How does an antibody grip a mostly helical surface where positive and negative charges lie side by side, mixed with small hydrophobic patches? Burying a charge costs it its water, so a binder needs to offer polar partners while also fitting the greasy spots. The target here is a DUF5915 domain-containing protein from Actinomycetes, possibly just one domain of it, and the binder is an antibody Fv. All structures and outcomes are computed: they are a model's predictions of binding, not measurements.

Target: MPHPFDVVRVVQNARREAGLDVSDRIALTIAVPEGISATIETHNAYIAHETLAKSIAVKDSLGDGYTGTVGDGHEIRVSVTKVD

Starting design: VH: DVQLQESGPSLVKPSQTLSLTCSVTGDSISRNFWSWIRKFPGNRLEYMGYVSSRGRTFYNPSLKSRISITRDTSKNQYYLDLNSVTTEDTATYYCANDNLDYWGQGTLVTVSA VL: DIVLTQSPATLSVTPGNSVSLSCRASQSVQSFLHWYQQKSHESPRLLIKFASTRVSGIPSRFSGSGSGTDFTLSINSVETEDFGMYFCQQSLSNNLTFGGGTKLEIK

H: and L: mark the binder's heavy and light chains, and residues without a prefix belong to the target. Numbering is sequential along each chain. At the start, the heavy chain chiefly meets R9, N13, R16 and E17, while the light chain spreads over F5, V8, R9, Q12, R16, V22 and E50. Each trial is built on, and compared with, the best design so far, called the working design.

What happens with H:R54S in CDR-H2 and L:S93M in CDR-L3? Predicted binding is sharply reduced, and both are dropped. H:R54 lies against E17 and hydrogen-bonds to it through the backbone, while L:S93 only grazes R16 and V22. The model cannot place the variant reliably, and either mutation could be responsible.

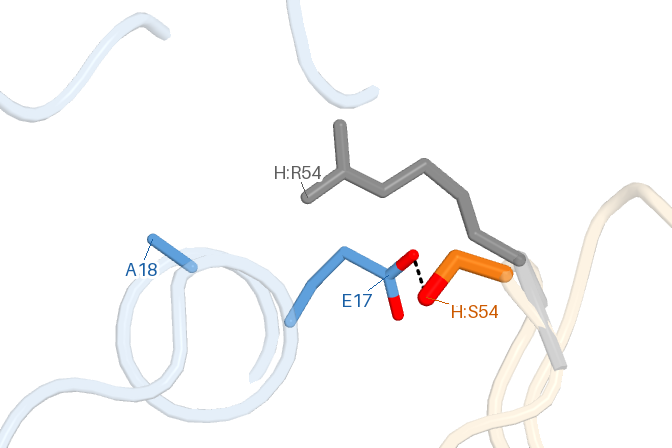
H:R54S near E17 and A18; in all close-ups the old side chain is gray, the new one orange and the target's residues blue. These views use one predicted model apiece and draw its polar contacts as dashes; the text counts only contacts that most of the models share.

How does L:S93M fare alone? It is predicted to weaken binding greatly, again leaving the pose uncertain, and is not kept. The longer, hydrophobic methionine is therefore enough to upset this design, though the serine's faint contacts do not explain why.

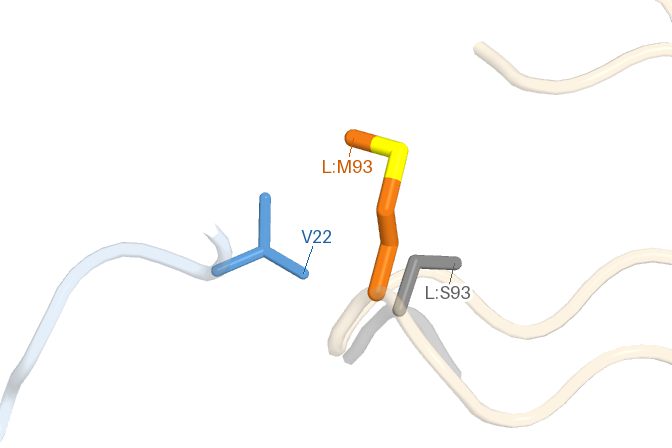
L:S93M beside V22.

What about L:L92T with L:L96I, both in CDR-L3? The pair is far less likely to bind, by the model, and is discarded with no trustworthy pose. L:L92 rests on V22, and L:L96 brushes R16. Both replacements branch close to the backbone, and threonine also offers V22 less hydrophobic surface, but their effects cannot be separated.

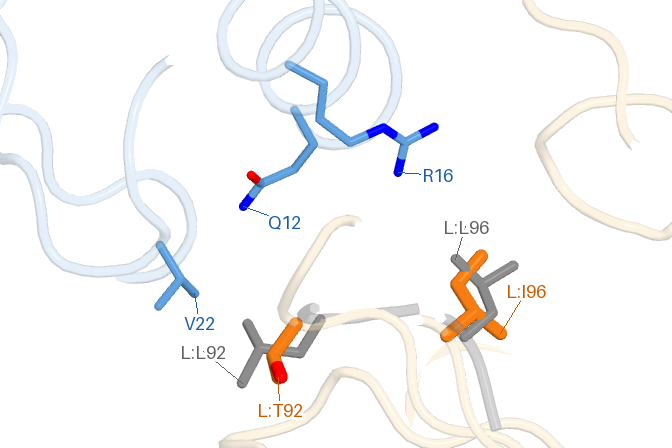
L:L92T and L:L96I with Q12, R16 and V22.

What do H:N99T in CDR-H3 and L:F32Y in CDR-L1 do? The modelled interaction gets much weaker, so neither stays. H:N99 hydrogen-bonds to R9, and L:F32 lies against V8 and E50. Threonine may not reach the arginine, or tyrosine's hydroxyl may crowd the site; without a dependable pose, both are guesses.

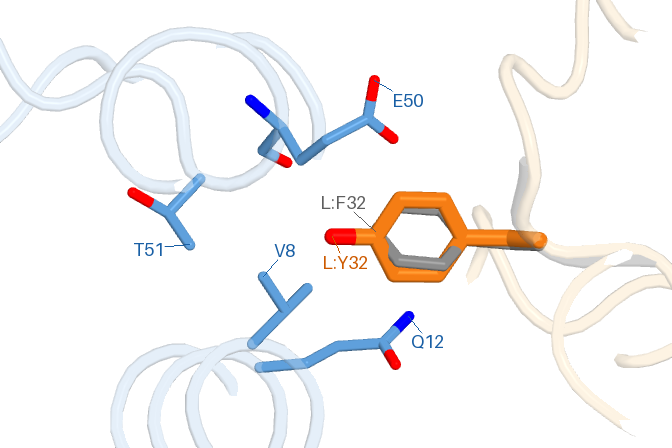
L:F32Y laid onto the earlier design's pose, with V8, Q12, E50 and T51.

How does the model respond to L:T53S in CDR-L2? Predicted binding is improved, and the mutation enters the working design. Threonine and serine both pack against F5, so the contacts leave the gain unexplained. Removing a methyl group may let the loop sit more comfortably beside the ring.

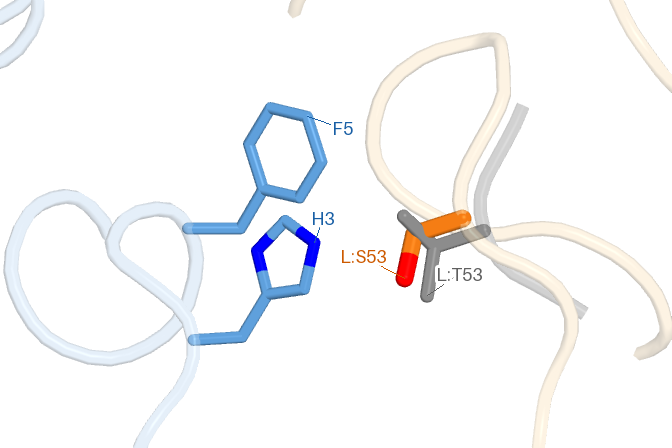
L:T53S with H3 and F5 of the target.

What does L:L92V do by itself? It is computed to be strongly unfavorable and is rejected, with no clear placement of the binder. Valine is hydrophobic like leucine but a carbon shorter, which suggests that the contact with V22 depends on reach and shape.

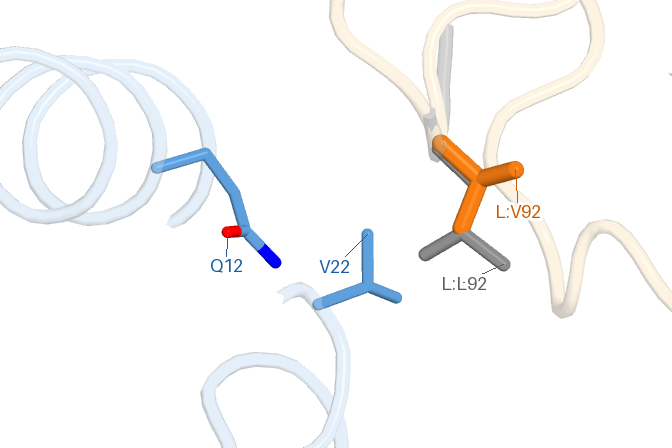
L:L92V with Q12 and V22.

What follows from H:R54T together with L:L96E in CDR-L3? The pair is predicted to strengthen binding, and both are carried forward. H:T54 keeps arginine's packing and backbone hydrogen bond with E17 and adds a side-chain hydrogen bond. L:E96 forms a salt bridge with R16, which leucine merely skimmed. Each gives a charged target residue a polar partner, so either or both could account for the gain.

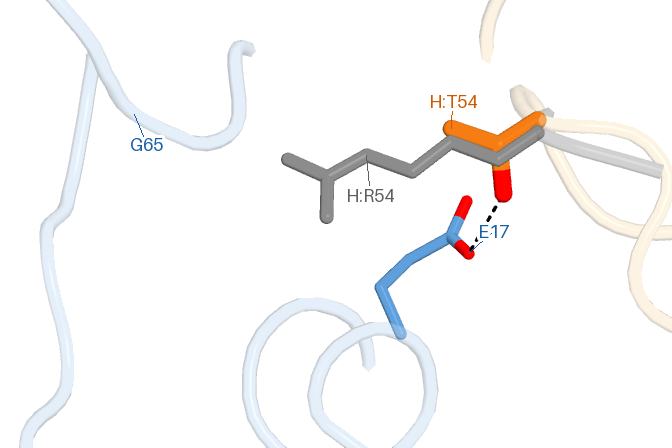
H:R54T with E17 and G65.

What is the effect of L:S53L with L:L92N? Predicted binding falls steeply, the pose becomes doubtful, and both are set aside. L:S53 touches F5, where leucine may be too bulky. L:L92, which now makes a backbone hydrogen bond to Q12 as well as packing on V22, gives way to a polar amide. Either change could do the damage.

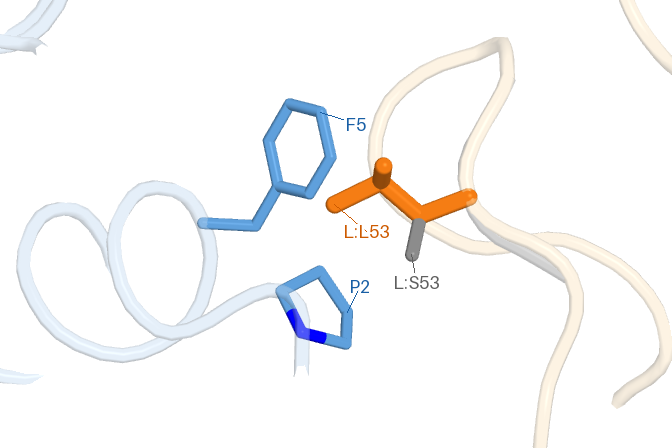
L:S53L laid onto the earlier design's pose, with P2 and F5.

And L:L92Q on its own? It is predicted to weaken binding greatly and is not adopted. Glutamine scarcely reaches Q12 or V22, losing leucine's backbone hydrogen bond and its packing. Taken with the valine result, this suggests that the position needs both leucine's shape and its hydrophobicity.

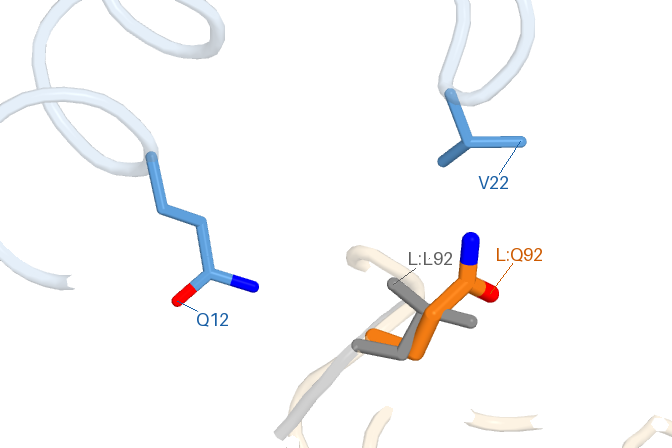
L:L92Q with Q12 and V22.

What comes of H:F33L in CDR-H1 and L:S31G in CDR-L1? The variant is much less likely to bind, by the model, and is dropped without a reliable pose. The H:F33 ring spans N13, R16, E17 and Y66, a surface leucine probably covers less well. Glycine removes the hydroxyl with which L:S31 hydrogen-bonds to Y46 and E50. Both are plausible losses.

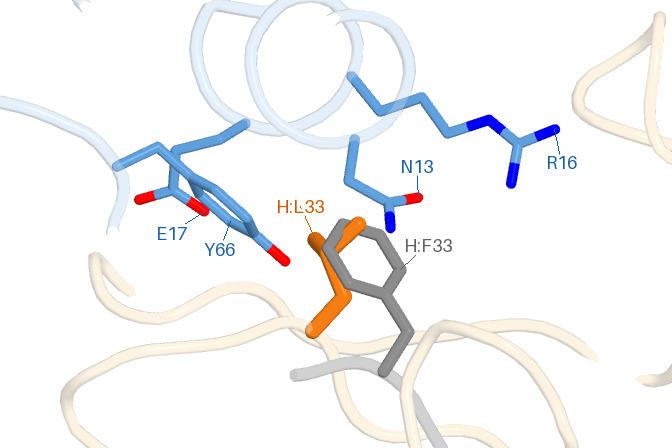
H:F33L among N13, R16, E17 and Y66.

How do H:S53K in CDR-H2 and L:Q30Y in CDR-L1 perform? The modelled interaction gets far weaker, and neither is retained. Lysine keeps the backbone hydrogen bond to E17 but loses serine's side-chain bond, reaching instead to Y66 and the backbone of T67. Tyrosine trades glutamine's hydrogen bonds with E50 for packing on H49 and L52 of the target, and L:S31 lets go of Y46. The new contacts apparently cannot replace those made with the glutamates.

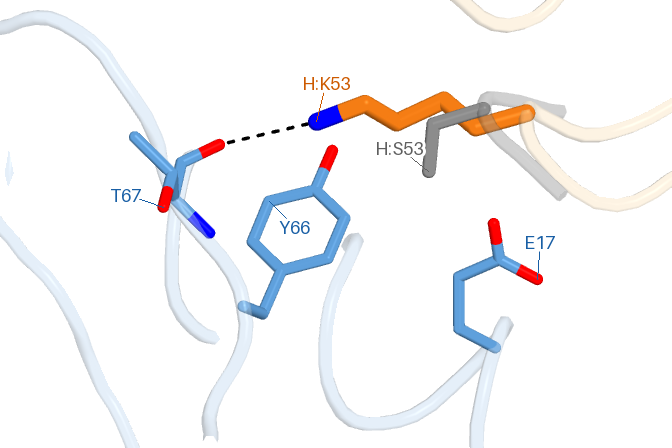
H:S53K with E17, Y66 and T67.

What does L:N94D in CDR-L3 bring? Predicted binding is essentially unchanged, so asparagine stays. Its hydrogen bond to R16 becomes a salt bridge with some packing, and H:R56 settles against E17, but H:D98 loses its salt bridge with R9. These shifts may cancel, and with L:E96 already paired to R16, another acid may add little.

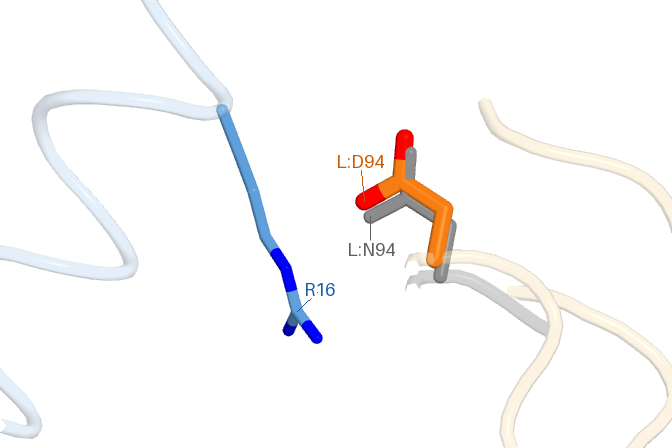
L:N94D beside R16.

What about L:S53G combined with L:S93M? The pair is computed to be favorable, and both join the working design. Glycine all but gives up the contact with F5. Methionine keeps serine's backbone hydrogen bond to R16 and adds hydrophobic packing on V22, while H:D98 loses its bridge to R9. Since L:S93M alone sharply reduced predicted binding earlier, its effect seems to depend on context, perhaps on the glycine or on the mutations adopted since. Neither change can claim the gain alone.

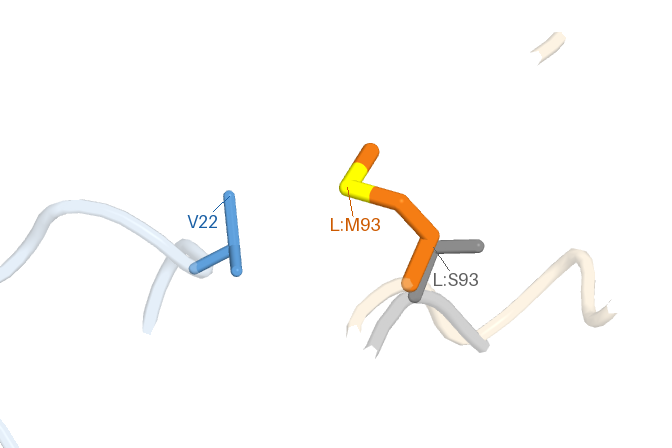
L:S93M next to V22.

How does H:S53T fare alongside L:L92V? Predicted binding is reduced, and both are left behind. Threonine preserves the hydrogen bonds to E17 and adds packing on Y66, whereas valine only grazes Q12 and V22. Elsewhere, H:D98 and L:E96 gain salt bridges to R9 and L:K49 meets F5, but L:F50 loses its packing on V8 and L:N94 its packing on R16. Valine is the likelier cause, given its earlier result alone.

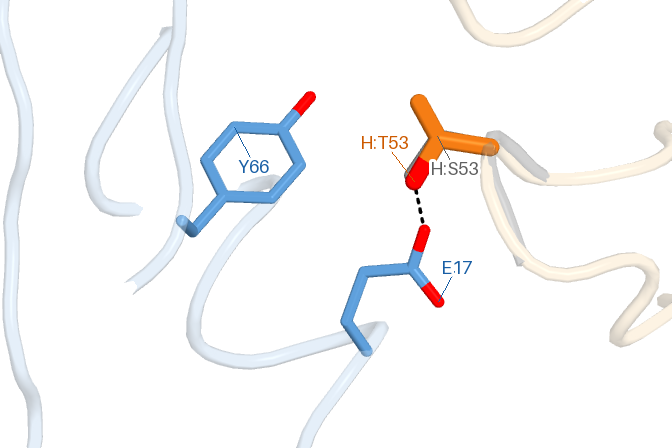
H:S53T with E17 and Y66.

What changes with L:E96Y? The modelled interaction stays about as strong, and glutamate remains. Tyrosine replaces the salt bridge to R16 with a hydrogen bond and packing, while H:Y50 loses its own packing on that arginine. R16 seems about equally well served by an acid or by a ring bearing a hydroxyl.

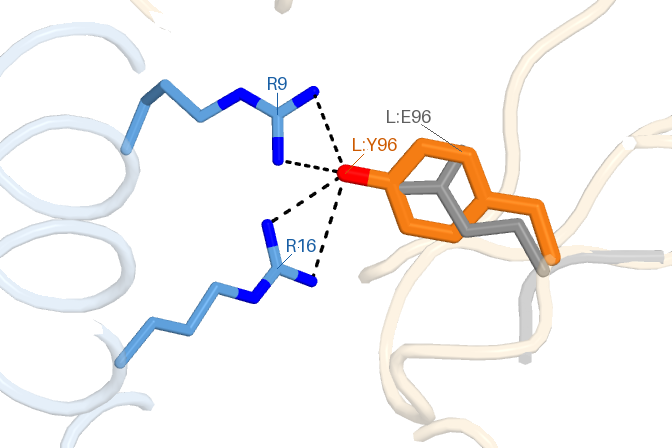
L:E96Y with R9 and R16.

What results from H:F33R and L:N94R? They are computed to be highly unfavorable together and are discarded, with no credible pose. H:F33 and L:N94 both lie against R16, the asparagine also hydrogen-bonding to it. Placing positive charges there probably repels the target's arginine, and the phenylalanine's broad packing surface goes too.

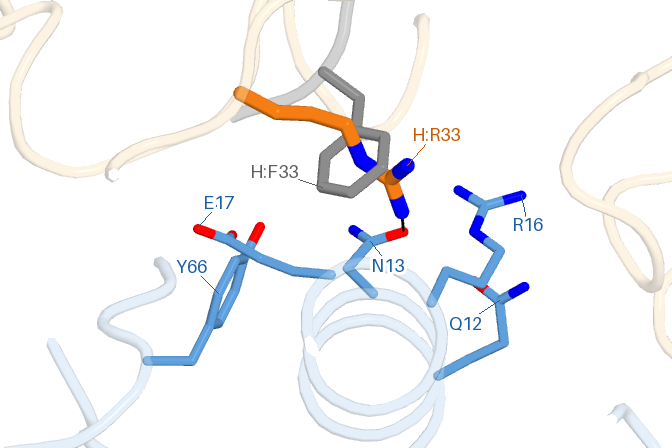
H:F33R among Q12, N13, R16, E17 and Y66.

What do H:R56F in CDR-H2 and L:F50I in CDR-L2 do? They are predicted to weaken binding severely, and neither is kept. H:R56 packs on E17 and hydrogen-bonds to its backbone, a bond a phenyl ring cannot make. L:F50 covers F5, V8 and R9, where isoleucine offers no flat face. The binder's placement is too uncertain to say which loss matters more.

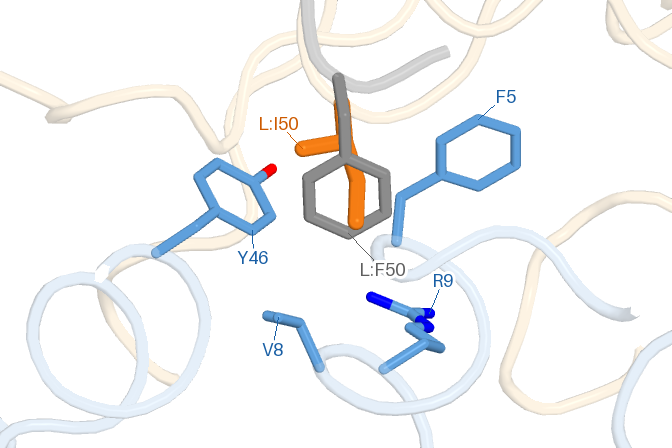
L:F50I with F5, V8, R9 and Y46.

The best design overall is the one formed when L:S53G and L:S93M are added. Relative to the start it carries H:R54T, L:T53G, L:S93M and L:L96E. Its predicted binding is greatly improved, and the model is confident of its interface.

Final design: VH: DVQLQESGPSLVKPSQTLSLTCSVTGDSISRNFWSWIRKFPGNRLEYMGYVSSTGRTFYNPSLKSRISITRDTSKNQYYLDLNSVTTEDTATYYCANDNLDYWGQGTLVTVSA VL: DIVLTQSPATLSVTPGNSVSLSCRASQSVQSFLHWYQQKSHESPRLLIKFASGRVSGIPSRFSGSGSGTDFTLSINSVETEDFGMYFCQQSLMNNETFGGGTKLEIK

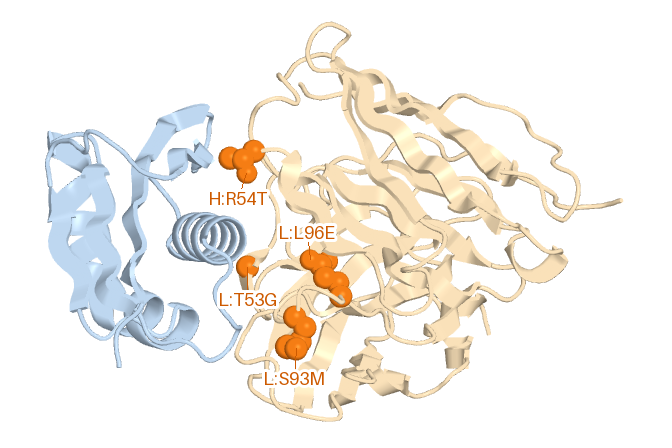
The whole final complex, with the target pale blue, the binder pale orange and the side chains that differ from the start as orange spheres.

The predictions favor a binder that gives this target's charges well-placed polar partners. E17 suits the small hydroxyl side chains of H:S52, H:S53 and H:T54, supported by H:R56, and E50 suits L:Q30 and L:S31. R16 accepts glutamate or tyrosine at L:96 and asparagine or aspartate at L:94. H:D98 and H:N99 serve N13 and R9, and the framework residue L:K49 pairs with D6.

The favored design packs with phenylalanines at H:33, L:32 and L:50, although these are only ever changed alongside another residue. The clearest preference is leucine at L:92 against V22, with methionine at L:93 joining it only in a suitable context. Beside F5, the predictions lean toward a small residue at L:53. They argue against shorter or polar replacements at L:92 and, more tentatively, against positive charge near R16, loss of the aromatic rings, and trading hydrogen bonds to the glutamates for peripheral packing.